Varying a nanobody against a Sphingobacterium L,D-transpeptidase family protein

The target is a murein L,D-transpeptidase catalytic domain family protein from Sphingobacterium: MALNTALSSQEELKTTDQQTTSTHRINVERQHTEVDSLYDEMNLGKVLKYEAFRQAMEGRKELPIHNKDIMTVIDFSLASTEKRLVVLDLAHKKVLFNTLVAHGKNSGENYAVNFSNQRESLKSSLGFFTTENTYNGENGYSLVLNGLEEGINDNAKARYVVMHGADYCSTGTIASLGRLGKSYGCPAVPREFAGPIINTIKDGTLLFIYADNSEYLAKTRLIHQPNILMAQFQKRQSAFDHEG

The starting binder is this nanobody: EVQLVESGGGVVQPGGSLRLSCAASGFTVSRALMYWYRQAAGIERELIASIYPFGVARYVDSVKGRFTISRDNSENTMYLQMNSLRAEDTGLYYCAKPRGPDGFDDFDDPDFLYWGQGTLVTVSS

The site is mostly loops. The nanobody's CDR1 lies along target residues Asn136 to Glu138, CDR2 covers a largely nonpolar patch formed by Tyr135, Val144, Ala158 and Tyr160, and CDR3 reaches toward the target's Tyr184. Numbering is sequential along each chain and follows no antibody scheme. Every structure and binding outcome here comes from computation, not from experiment.

What does R58S do in CDR2? It is predicted to bind worse than the start. Arg58 rests against the target's Ala158, whereas the much shorter serine makes no lasting contact. Binder residues Tyr52, Pro53 and Phe54 also lose some packing, which suggests that the long arginine helps seat the loop.

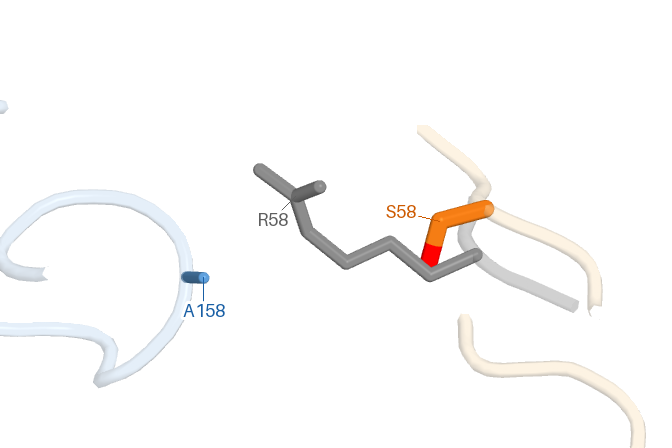
R58S beside target Ala158, with the old side chain gray, the new one orange and the target blue. Only one of the repeated predictions is pictured each time, with dashes for its possible hydrogen bonds; a bond that most other predictions lack is treated as absent in the text.

How does L113K in CDR3 fare? It underperforms badly in silico. Leu113 has no lasting contact with the target, yet with lysine there the nanobody cannot be placed reliably. The contacts do not explain this result.

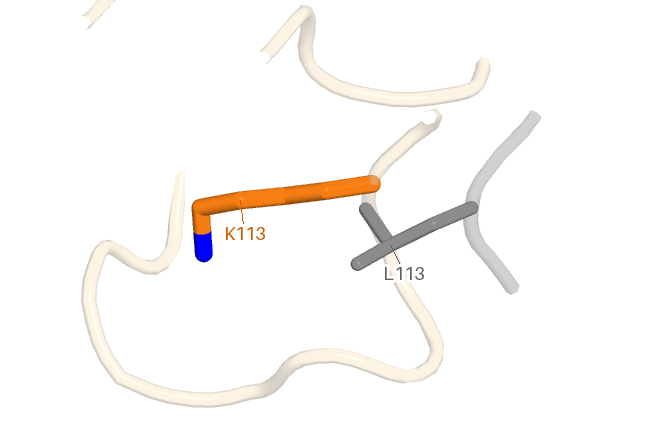
L113K, with no target residue near enough to draw.

What about R31M, V56D, G100V and F104D together, spread over all three CDRs? The set is predicted to be very damaging, and the start remains the running best. Arg31 lies against target Asn136 and Gly137 and shares a backbone hydrogen bond with Glu138. Binder Val56 and Gly100 only graze the target, and Phe104 has no steady partner. The variant yields no trustworthy pose, and no single mutation can be blamed.

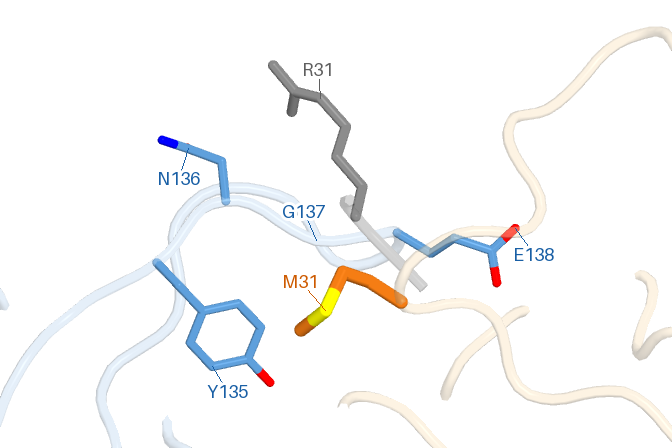
R31M with target Tyr135, Asn136, Gly137 and Glu138.

What happens with F54W in CDR2? This variant is predicted to bind much more tightly and becomes the running best. Like phenylalanine, tryptophan sits against target Tyr135, Val144 and Tyr160, but it trades Lys157 for Val162. Its larger ring probably fills this nonpolar patch more completely. CDR3 adjusts too: Phe104 meets target Thr173 and Asp106 gains a backbone hydrogen bond to target Lys105, while Asp102 loses its packing against target His164.

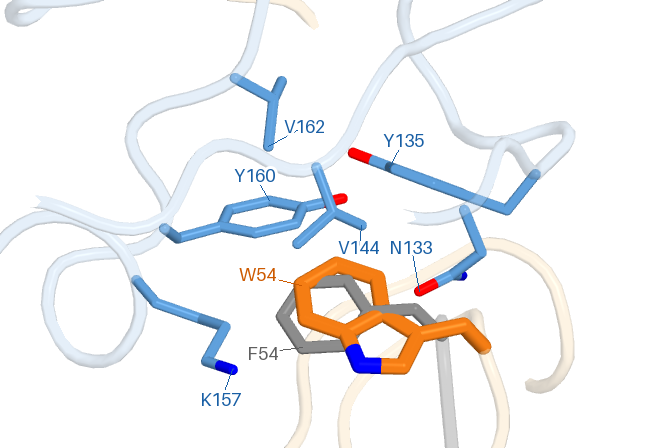
F54W among target Tyr135, Val144, Lys157, Tyr160 and Val162.

With Trp54 in place, what does G100V do in CDR3? It is predicted to be advantageous and is carried forward. Glycine only brushes the target's Glu138, while valine has a side chain to press against it. New backbone hydrogen bonds join binder Arg31 to target Gly137 and binder Gly103 to target Lys182, and Pro101 reaches target Tyr184. In exchange, Asp102 gives up hydrogen bonds to target Asn139, His164 and Tyr168. Valine may help both by filling space and by stiffening the loop.

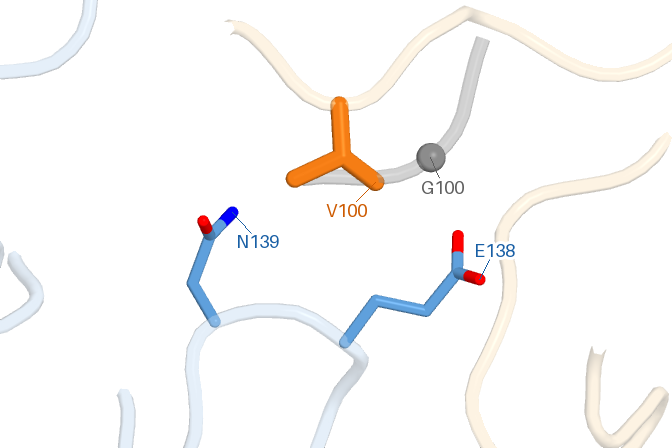
G100V next to target Glu138 and Asn139.

How does Y52L in CDR2 compare? It is predicted to bind far more weakly than the running best. Tyr52 lays its ring against target Ala158 and Tyr160 and hydrogen bonds to the Ala158 backbone. Leucine has neither the flat ring nor the hydroxyl, which may be why no convincing pose emerges.

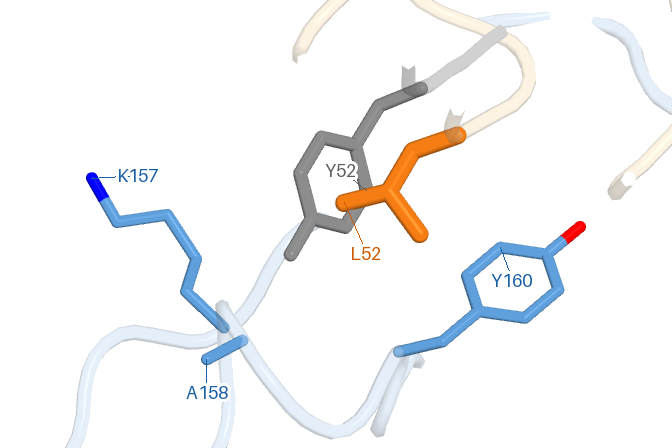
Y52L with target Lys157, Ala158 and Tyr160.

What follows from G103T in CDR3? The variant underperforms in silico. The hydrogen bond between the backbones of Gly103 and target Lys182 disappears, and threonine merely skims target Tyr168. A branched side chain may keep the loop from taking the shape that this bond needs.

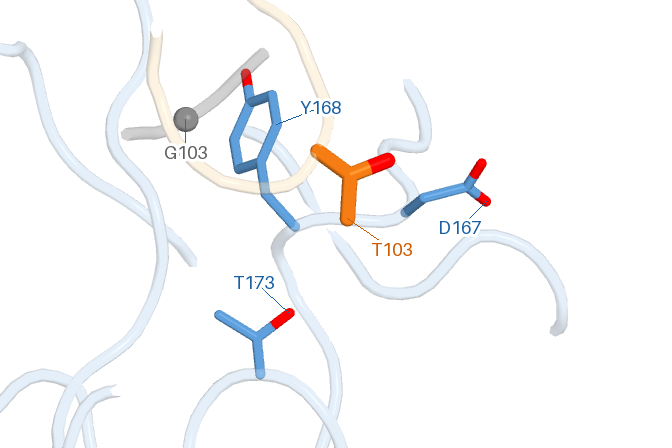
G103T near target Asp167, Tyr168 and Thr173, with the old binder laid onto the new pose.

What does W54F do now that Val100 is present? Going back to phenylalanine is predicted to be highly damaging. Both rings touch target Tyr135, Val144 and Tyr160, but the pose shifts. Binder Val100 and Pro101 swap their target partners, Glu138 and Tyr184, and Gly103 loses its bond to target Lys182. The bulk of tryptophan seems to position the whole nanobody, CDR3 included.

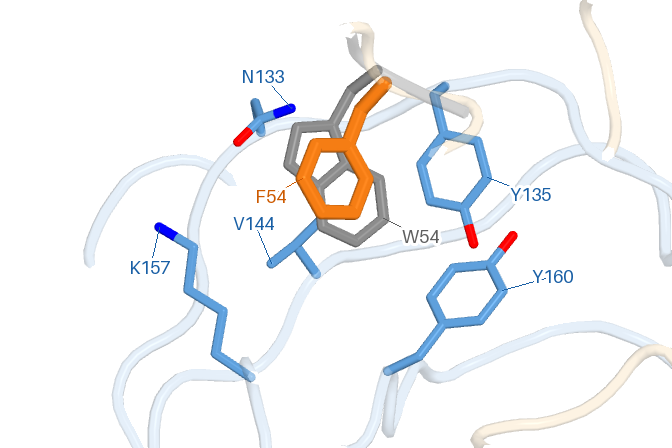
W54F among target Asn133, Tyr135, Val144, Lys157 and Tyr160.

And G103W in CDR3? It is predicted to bind much worse. Tryptophan finds the target's Tyr184, but the backbone bond to Lys182 is lost and the nanobody moves. Tyr52 no longer packs against target Ala158, nor Val100 against target Glu138. Taken with threonine, this suggests that the loop fits best with no side chain at position 103.

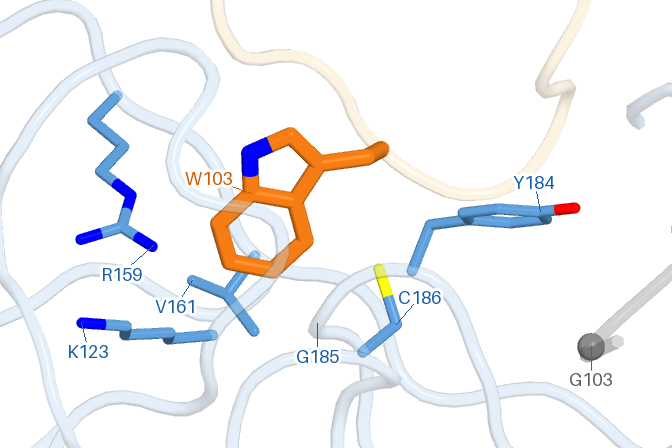
G103W near target Lys123, Arg159, Val161 and Tyr184, with the old binder laid onto the new pose.

Where does Y52V in CDR2 land? It underperforms the running best by a wide margin in silico. Valine is too short to stand in for the ring against target Ala158 and Tyr160, and its side chain cannot hydrogen bond. As with leucine, there is no dependable pose, so nonpolar character alone appears insufficient.

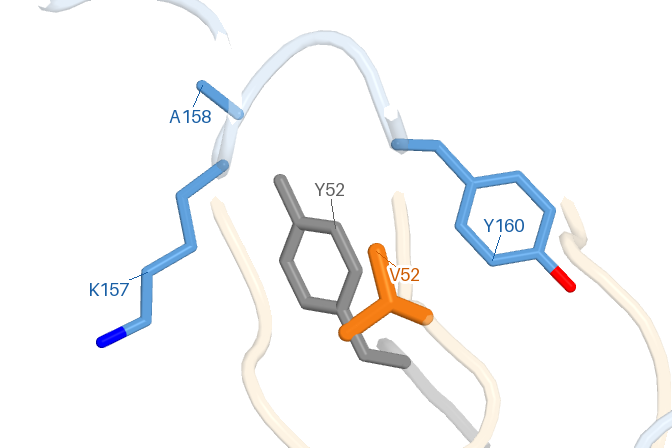
Y52V with target Lys157, Ala158 and Tyr160.

What comes of combining A57T in CDR2 with D109Y, F112L and L113K in CDR3? The combination is predicted to bind better, and all four mutations join the running best. Position 57 still has no lasting contact, and Tyr109 only grazes target Tyr184. Leu112 keeps the phenylalanine's contact with target Leu122 but drops Glu120 and Tyr184. Where leucine had no partner, Lys113 forms a salt bridge with target Glu120, though it also sits near the like-charged Arg119. The bridge may help, but L113K alone was predicted to be very damaging in the starting design, so the credit belongs to the set in this background.

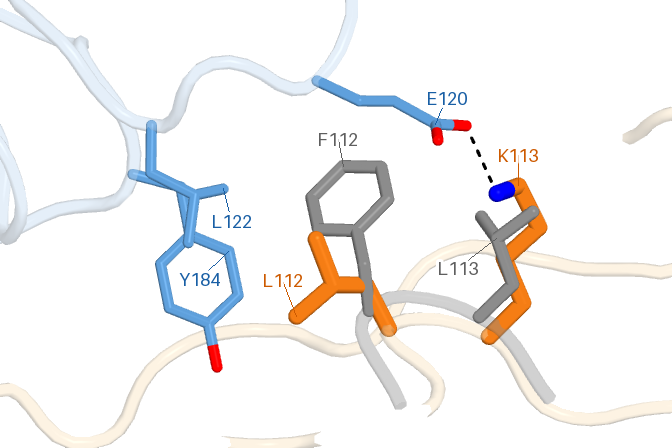
F112L and L113K with target Glu120, Leu122 and Tyr184.

What is the effect of P101W in CDR3? It is predicted to bind more weakly. Tryptophan keeps proline's contacts with target Ser183 and Tyr184, adds Lys105, and hydrogen bonds to the Lys182 backbone. However, binder Phe104 comes away from target Leu177. Losing that packing, or proline's rigidity, may cost more than the new contacts return.

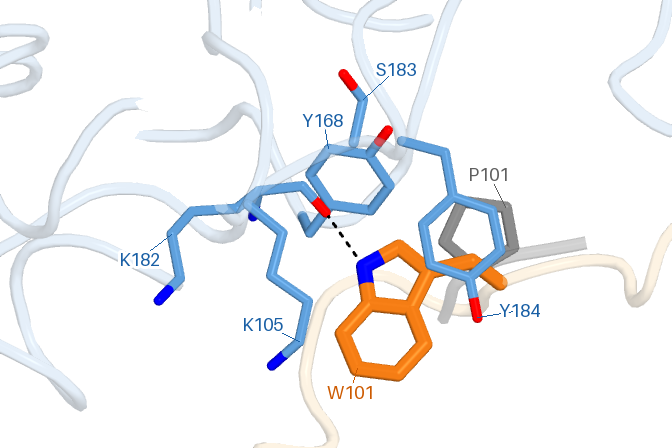
P101W among target Lys105, Tyr168, Lys182, Ser183 and Tyr184.

How do Y52M in CDR2 and P98A, R99L and D108L in CDR3 fare together? The variant is predicted to bind far worse. Methionine keeps none of Tyr52's contacts, while the other three positions touch the target lightly at most, before or after. The pose shifts, parting Arg58 from target Ala158 and Val100 from target Glu138, although Asp102 gains hydrogen bonds. The loss of tyrosine is a plausible cause given the other mutations at 52, but this trial does not isolate it.

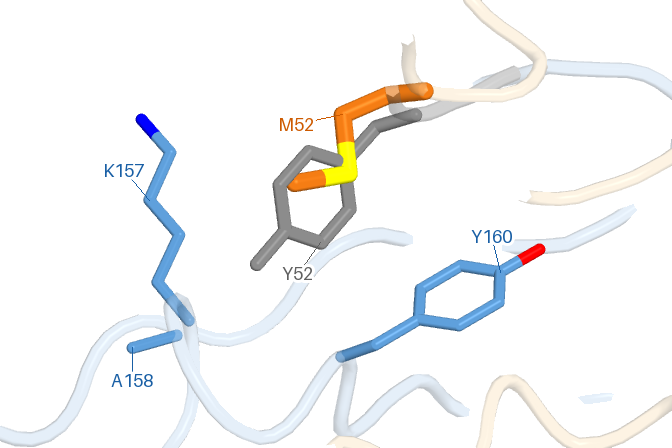
Y52M with target Lys157, Ala158 and Tyr160.

What does D106Y do in CDR3? It is predicted to be tolerated, with essentially no change, and the running best keeps Asp106. Aspartate forms a salt bridge with target Arg179 but lies close to the negatively charged Glu109. Tyrosine engages neither, and binder Asp105 picks up a salt bridge with target Lys105. The gains and losses may simply cancel.

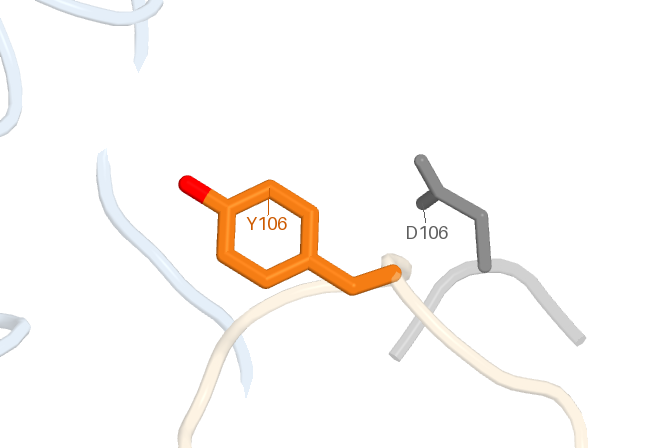
D106Y, with the old binder laid onto the new pose and no target residue near enough to draw.

The best design overall carries F54W, A57T, G100V, D109Y, F112L and L113K, and is predicted to bind far better than the start, with a confidently modelled interface: EVQLVESGGGVVQPGGSLRLSCAASGFTVSRALMYWYRQAAGIERELIASIYPWGVTRYVDSVKGRFTISRDNSENTMYLQMNSLRAEDTGLYYCAKPRVPDGFDDFDYPDLKYWGQGTLVTVSS

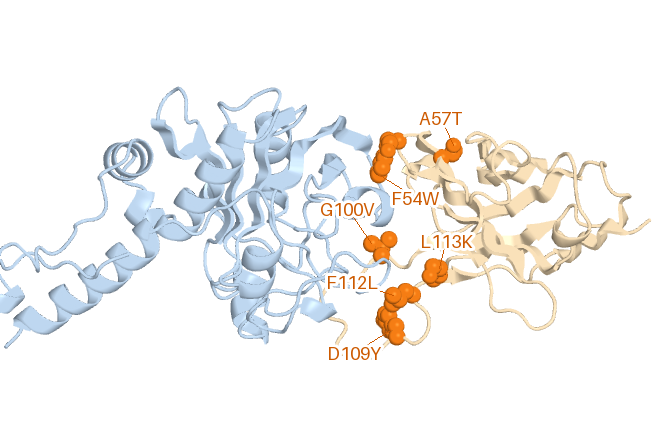
The whole final complex, with the target pale blue, the binder pale orange and the side chains that differ from the start as orange spheres.

For this target, the predictions favor two aromatic anchors in CDR2: tryptophan at 54 against target Tyr135, Val144 and Tyr160, and tyrosine at 52 offering its ring and hydroxyl to target Ala158. The long Arg58 appears to support them. Binder Arg31, Ala32 and Lys97 gather around target Glu138, where valine at 100 is favored over glycine.

Further along CDR3, the predictions favor proline at 101 and glycine at 103, which fit closely against the target loop from Lys182 to Tyr184. The case for salt bridges is less clear, since Asp106 is replaceable and Lys113 is favored only as part of a set. The predictions argue against smaller side chains at 54 and 58, aliphatic ones at 52, and added bulk at 101 or 103, even when that bulk makes new contacts.